# A nanobody against an MbcA/ParS/Xre antitoxin, mutation by mutation

The target is an MbcA/ParS/Xre antitoxin family protein from Pseudoalteromonas.

Target sequence: MDKVRQEDLQRTAQVALKTFFNIMKAWQIEPYKQKTLLGARGAHIYEQWQQGCAGSLSEDVLIRISYVIGIYRGLGLIFNDRLQADSWINKPNEHFDGLSALEYILDDVDEGLKNVRTLIDII

Starting nanobody, numbered sequentially along the chain: DVQLVESGGGLVQPGGSLRLSCAASESLSNLLVMAWYRQGPGEQRELVAVISSDGRTNYADSVKGRFTISRDNAKNMVYLLMSNLRPEDTAVYYCNRFLSSPWGQGTQVTVSS

Every structure and outcome here is a computed prediction, with no laboratory measurement behind it.

## 1. S52N

With S52N in CDR2, the modelled interface deteriorates. The binder's Ser52 rests against Ile123, the target's last residue, whereas asparagine only grazes it. Nearby, the binder's Arg56 loses its hydrogen bond to the Ile123 backbone, suggesting that the larger amide disturbs the local fit in this setting. The starting design remains the current lead.

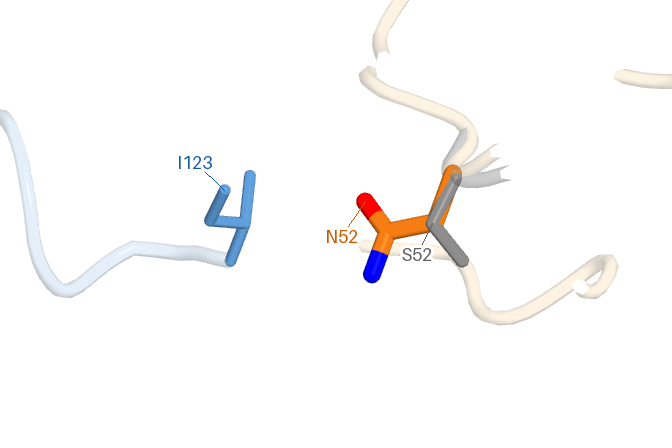
S52N beside target Ile123, with the old side chain in gray, the new one in orange and target residues in blue. Each close-up shows one of several predicted models, with close polar atoms joined by dashes; the discussion ignores those that don't recur across predictions.

## 2. F98Y and L99F

Together, the CDR3 mutations F98Y and L99F are expected to hurt badly. In the current lead, Phe98 sits against target Ile78, Leu119, Ile122 and Ile123. The binder's Leu99 touches target Ile78, Phe79, Trp88 and Leu119, and its backbone hydrogen-bonds to Trp88. The mutant cannot be placed reliably and is dropped. Extra bulk may crowd this hydrophobic patch, but the pair does not reveal which mutation is responsible.

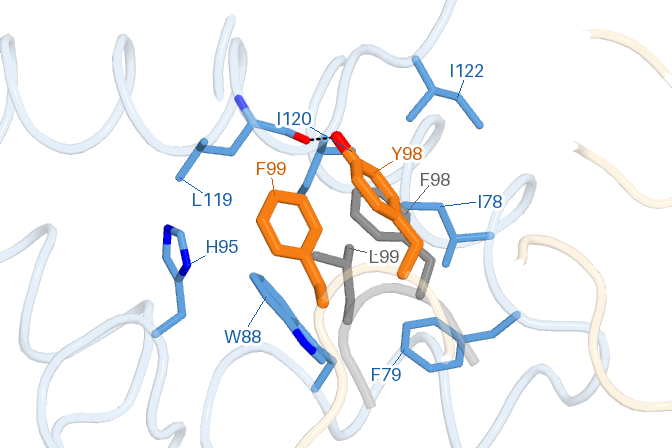
F98Y and L99F among target residues including Ile78, Phe79, Trp88 and Leu119.

## 3. N30Q

N30Q in CDR1 leaves the modelled interface essentially unchanged. Both residues hydrogen-bond to target Asn80 through their backbone, an interaction that need not depend on side-chain length. The current lead keeps Asn30.

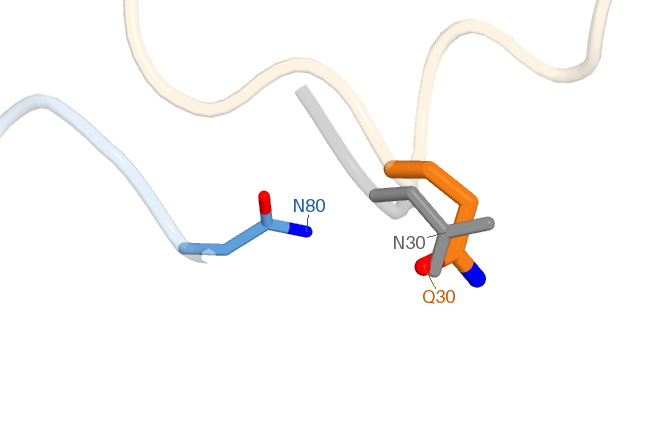
N30Q next to target Asn80.

## 4. V33M

The modelled interface deteriorates with V33M in CDR1, so valine stays. Methionine touches the same target residues, Ile78 and Ile123. Elsewhere, the binder's Val50 gains contact with target Ile122, and its Arg56 trades a hydrogen bond to the Ile123 backbone for packing against that residue. The flexible methionine may shift its neighbors without reaching any new surface itself.

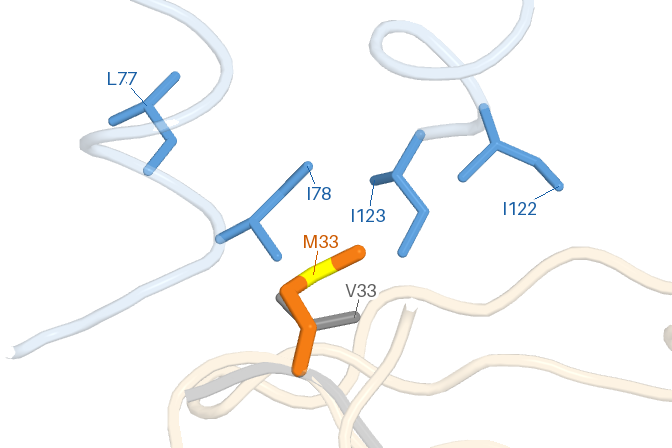
V33M with target Leu77, Ile78, Ile122 and Ile123.

## 5. V33A

V33A is expected to hurt severely and is discarded. No dependable binding arrangement emerges. Alanine is probably too short to replace valine's contacts with target Ile78 and Ile123, suggesting that this spot needs a substantial hydrophobic side chain.

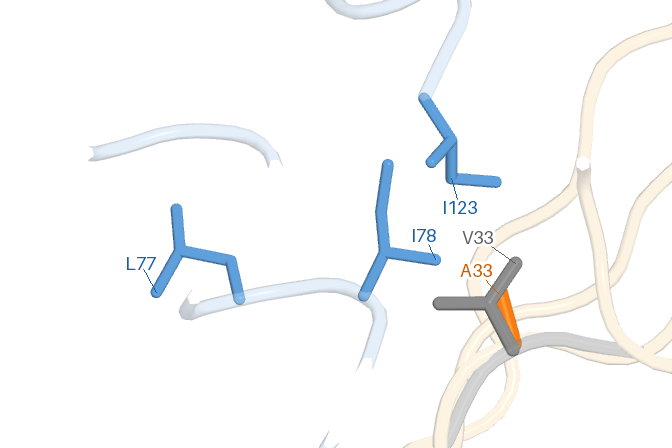
V33A laid onto the earlier design's pose, near target Leu77, Ile78 and Ile123.

## 6. L32V

L32V in CDR1 makes little difference to the modelled interface. Leucine lies against target Ile78, Phe79 and Asn80, while the shorter valine reaches only Asn80. The hydrophobic contacts made from this position therefore seem dispensable. The starting design is still the current lead.

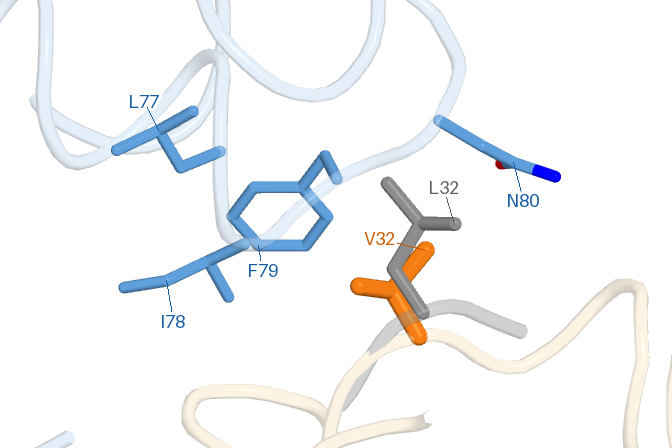
L32V beside target Leu77, Ile78, Phe79 and Asn80.

## 7. S53N and F98Y

With S53N in CDR2 and F98Y in CDR3, the modelled interface improves, and this mutant becomes the current lead. Binder position 53 has no lasting target contact before or after. Tyr98 keeps the ring's packing against target Ile78 and Ile122, gives up packing on Leu119 and Ile123, and hydrogen-bonds to the Leu119 backbone. Tyrosine suits a place where a hydrophobic surface borders an available backbone group.

The binder's Val50 and Arg56 gain packing against target Ile122 and Ile123, respectively, while its Leu99 leaves target Ile78. Framework Tyr37 and Gln44 lose their hydrogen bonds to target His95 and Asp97. Tyr98 is the likelier source of the gain, though it is not tested alone. Its presence here also points to L99F as the probable problem in mutant 2.

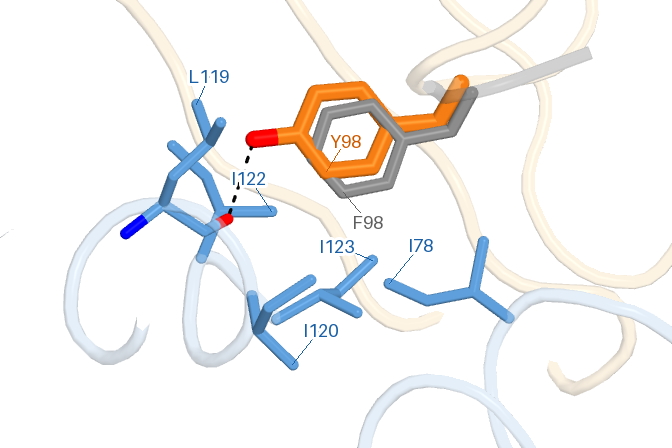
F98Y with target Ile78, Leu119, Ile120, Ile122 and Ile123.

## 8. R97W

R97W in CDR3 makes the modelled interface deteriorate sharply. The binder's Arg97 hydrogen-bonds to target Gln84. Tryptophan instead presses against Gln84 and Phe79, and the binder's Leu32 gains contact with target Leu77 and Phe79. The added packing apparently cannot replace arginine's polar interaction, so Arg97 stays.

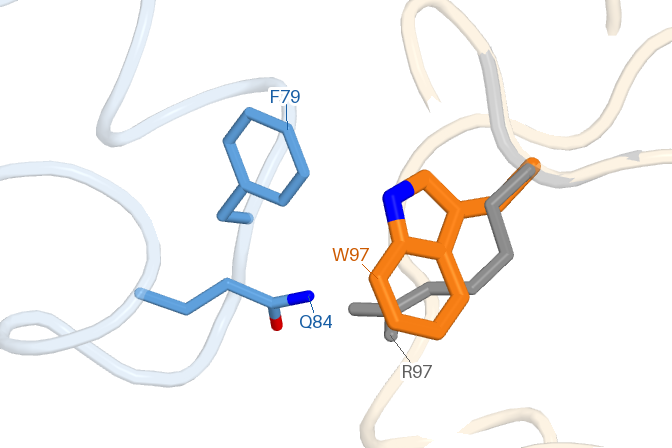
R97W beside target Phe79 and Gln84.

## 9. L99P

L99P is expected to hurt greatly, and leucine is retained. The binder's Leu99 contacts target Trp88 and Leu119 and hydrogen-bonds to Trp88 through its backbone, but the mutant finds no convincing position on the target. Proline has less reach and restricts the backbone, so it could spoil both the packing and the hydrogen-bond geometry.

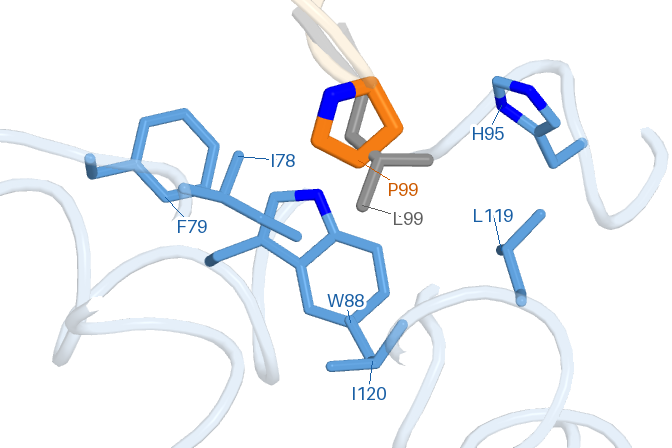
L99P laid onto the earlier design's pose, near target Ile78, Phe79, Trp88 and Leu119.

## 10. V50L, R56F, N58L and L99W

Combining V50L, R56F and N58L in CDR2 with L99W in CDR3, the modelled interface deteriorates drastically. None is kept, and the mutant's placement is too uncertain to read contacts from.

In the current lead, Val50 touches target Ile122 and Ile123, while Arg56 and Asn58 hydrogen-bond to the backbones of Ile123 and Ile122, respectively. Phenylalanine and leucine side chains cannot make such bonds, and tryptophan may be too large for the space by target Trp88. Any of these mutations could contribute.

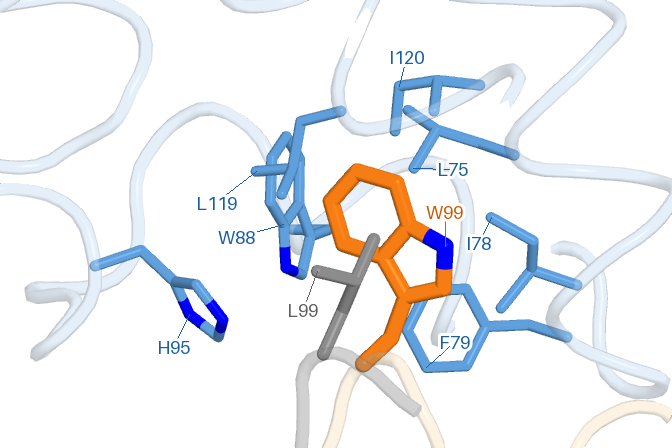
L99W laid onto the earlier design's pose, among target residues including Phe79, Trp88 and Leu119.

## 11. N30Q, L32P, S52N and S101E

The set N30Q, L32P, S52N and S101E is expected to help, and all are carried into the current lead. The binder's Asn30 had come to merely brush target Asn80, whereas Gln30 hydrogen-bonds to it through both backbone and side chain. Pro32 keeps leucine's contact with Asn80 but loses target Ile78. Asn52 packs against target Ile123 as serine did. In CDR3, Glu101 lightly touches target Pro92, Asn93 and Glu94, where serine had no steady partner.

Proline may stiffen CDR1 and help position Gln30, but no single mutation can be credited. N30Q alone was neutral and S52N alone was expected to hurt, so their effects may depend on the surrounding sequence.

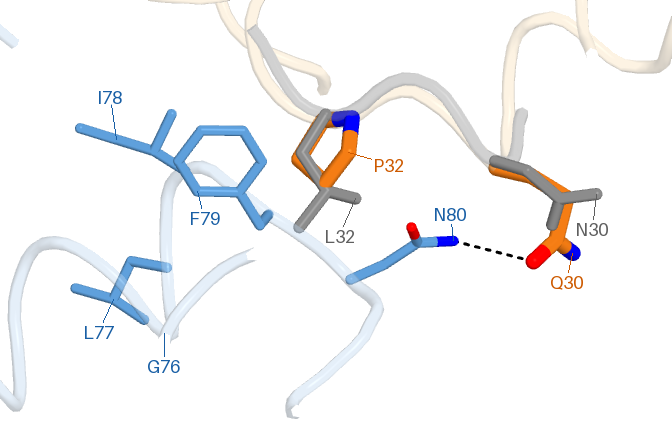
N30Q and L32P beside the target stretch from Gly76 to Asn80.

## 12. D54G

The modelled interface holds about level with D54G in CDR2, and the current lead keeps Asp54. Neither residue has a stable contact with the target, which fits the outcome. The binder's Arg56 stops packing against target Ile123, at little apparent cost.

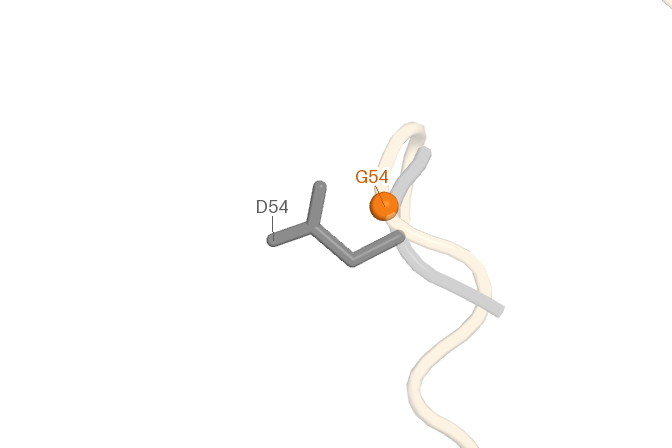
D54G, with no target residue close enough to be drawn.

## 13. V33F

V33F improves the modelled interface and joins the current lead. Phenylalanine keeps valine's contacts with target Ile78 and Ile123 and extends to Leu77 and Ile122. Framework Leu47 also gains contact with Ile122, although the binder's Gln30 loses its backbone hydrogen bond to target Asn80.

The broad, rigid ring seems to bridge the target's helix at Leu77 and Ile78 and its hydrophobic tail. Methionine, tried in the starting design, adds size without this wider coverage.

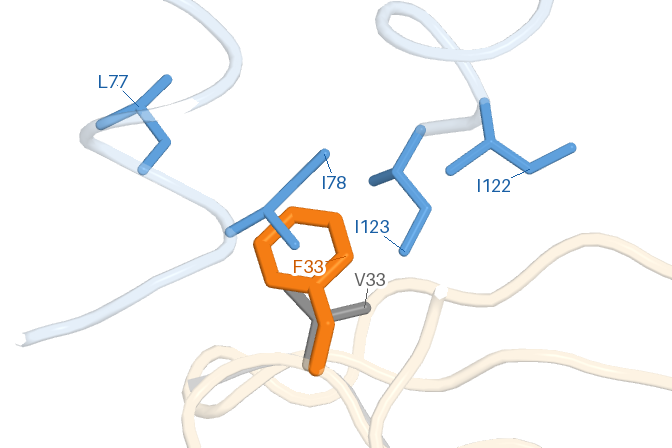
V33F with target Leu77, Ile78, Ile122 and Ile123.

## 14. S29T, Y98R, S100A and E101F

S29T, Y98R, S100A and E101F together are expected to hurt heavily. No trustworthy complex emerges, and the current lead stands. The binder's Ser29 and Ser100 only skim target Asn80 and Phe79, respectively. Its Glu101 now hydrogen-bonds to the backbone of target Glu94, despite their like charges, and a phenylalanine side chain cannot do that.

Y98R is a plausible culprit because it replaces the ring against target Ile78 and Ile122 with a charged group, but the mutations are not separated.

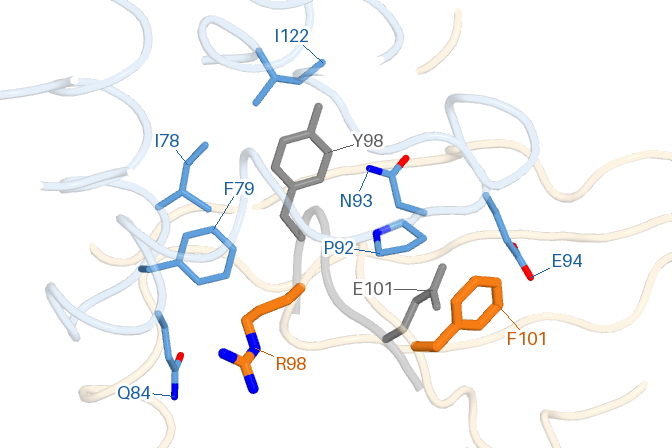
Y98R and E101F laid onto the earlier design's pose, near target Ile78, Glu94 and Ile122.

## 15. V50M and S100Y

Under V50M and S100Y, the modelled interface deteriorates markedly, and both are set aside. Met50 touches target Ile122 and Ile123, just as valine does. Tyr100 goes well beyond serine's light touch, packing against target Ile78 and Phe79 and hydrogen-bonding to the Asn80 backbone. The binder's Tyr98 and Leu99 gain contact with target Ile123 and Ile78, respectively.

However, the binder's Pro32, Phe33 and Asn52 lose their respective contacts with target Asn80, Ile122 and Ile123. The larger side chains may displace these neighbors, though the contacts do not fully explain so large a drop.

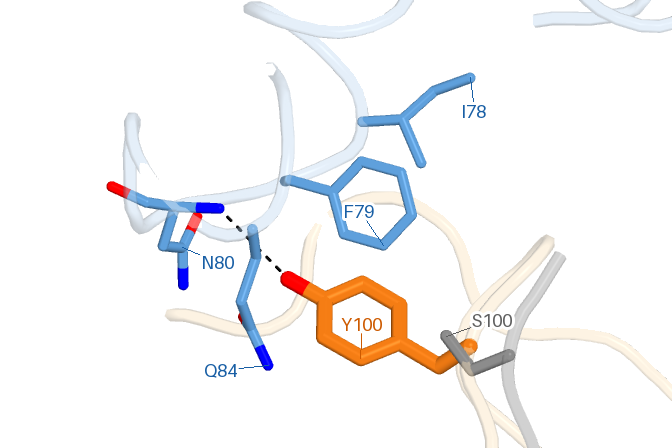
S100Y beside target Ile78, Phe79, Asn80 and Gln84.

## 16. F33S and E101T

F33S with E101T is expected to hurt substantially, so neither is adopted. The small, polar Ser33 scarcely reaches target Ile78 and Ile123, and Thr101 loses glutamate's hydrogen bond to the target's Glu94 backbone. The binder's Leu47 and Val50 come away from target Ile122, and its Arg56 from Ile123. Recovering the backbone bond from binder Gln30 to target Asn80 does not compensate. Losing the ring probably matters, given the V33A result, but E101T may contribute.

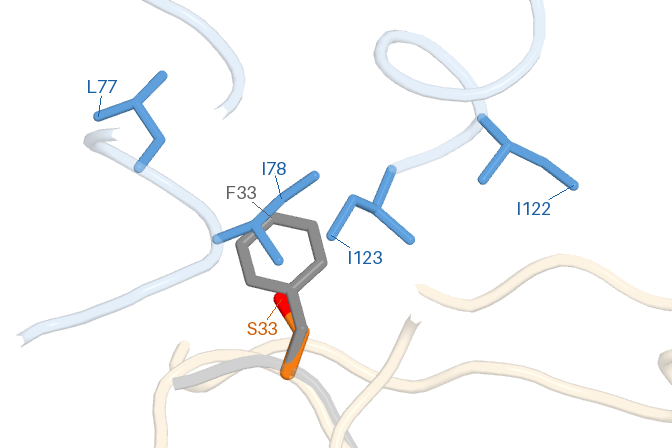
F33S with target Leu77, Ile78, Ile122 and Ile123.

## 17. F33W and E101P

The modelled interface deteriorates steeply with F33W and E101P, and the current lead is unchanged. The mutant has no credible bound arrangement. Tryptophan may overfill the space that phenylalanine occupies among target Leu77, Ile78, Ile122 and Ile123. Alternatively, proline may distort CDR3 while removing glutamate's bond to the target's Glu94 backbone.

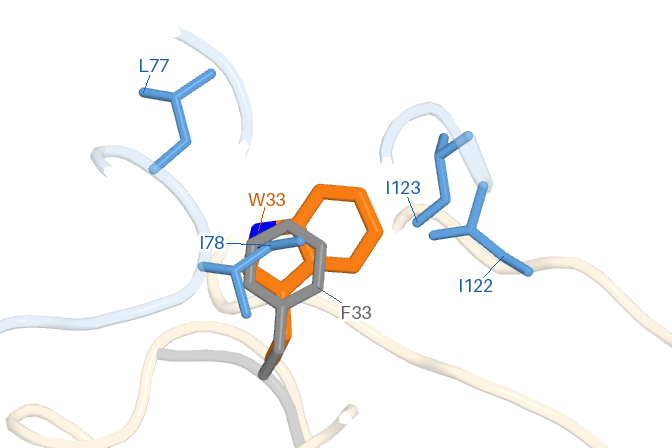
F33W laid onto the earlier design's pose, near target Leu77, Ile78, Ile122 and Ile123.

## What this target wants from a binder

The best design is mutant 13, which carries N30Q, L32P, V33F, S52N, S53N, F98Y and S101E. Its interface is predicted with confidence and is greatly improved over the start.

Final sequence: DVQLVESGGGLVQPGGSLRLSCAASESLSQLPFMAWYRQGPGEQRELVAVINNDGRTNYADSVKGRFTISRDNAKNMVYLLMSNLRPEDTAVYYCNRYLSEPWGQGTQVTVSS

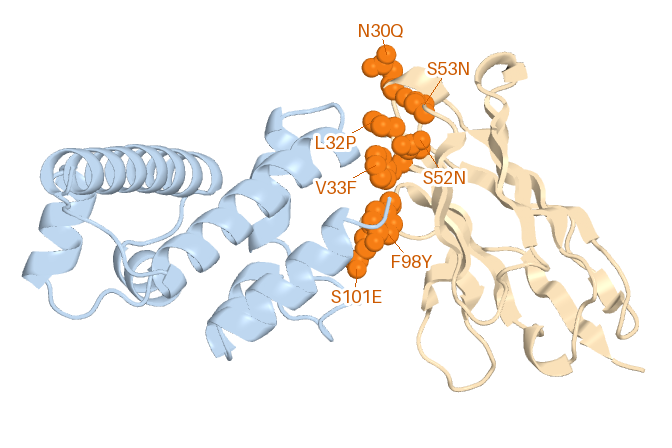
The final complex, with the target in pale blue, the binder in pale orange and side chains that differ from the start as orange spheres.

The predictions favor well-fitted hydrophobic side chains over the target's Leu77, Ile78, Trp88, Leu119, Ile122 and Ile123. Phenylalanine at binder position 33 is the one gain traced to a single mutation. Beside it, the favored residues are tyrosine at 98, which combines packing with a bond to the target's Leu119 backbone, and leucine at 99, against target Trp88. The binder's Leu47, Val50, Asn52 and Arg56 cover the target's tail.

Around this core, the predictions favor polar partners, especially binder Arg97 for target Gln84. The binder's Gln30 bonds to target Asn80, its Asn58 to the Ile122 backbone and its Glu101 to the Glu94 backbone, while framework Arg45 forms a salt bridge with Glu94. Binder positions 32 and 54 appear more forgiving.

The predictions argue against alanine or methionine at binder position 33, tryptophan at 97 and proline at 99. Serine or tryptophan at 33, arginine at 98, aromatic residues at 99 or 100 and larger residues at 50 also look risky, although they appear only in combinations. Added contacts are not enough if they cost the interactions already holding the modelled complex together.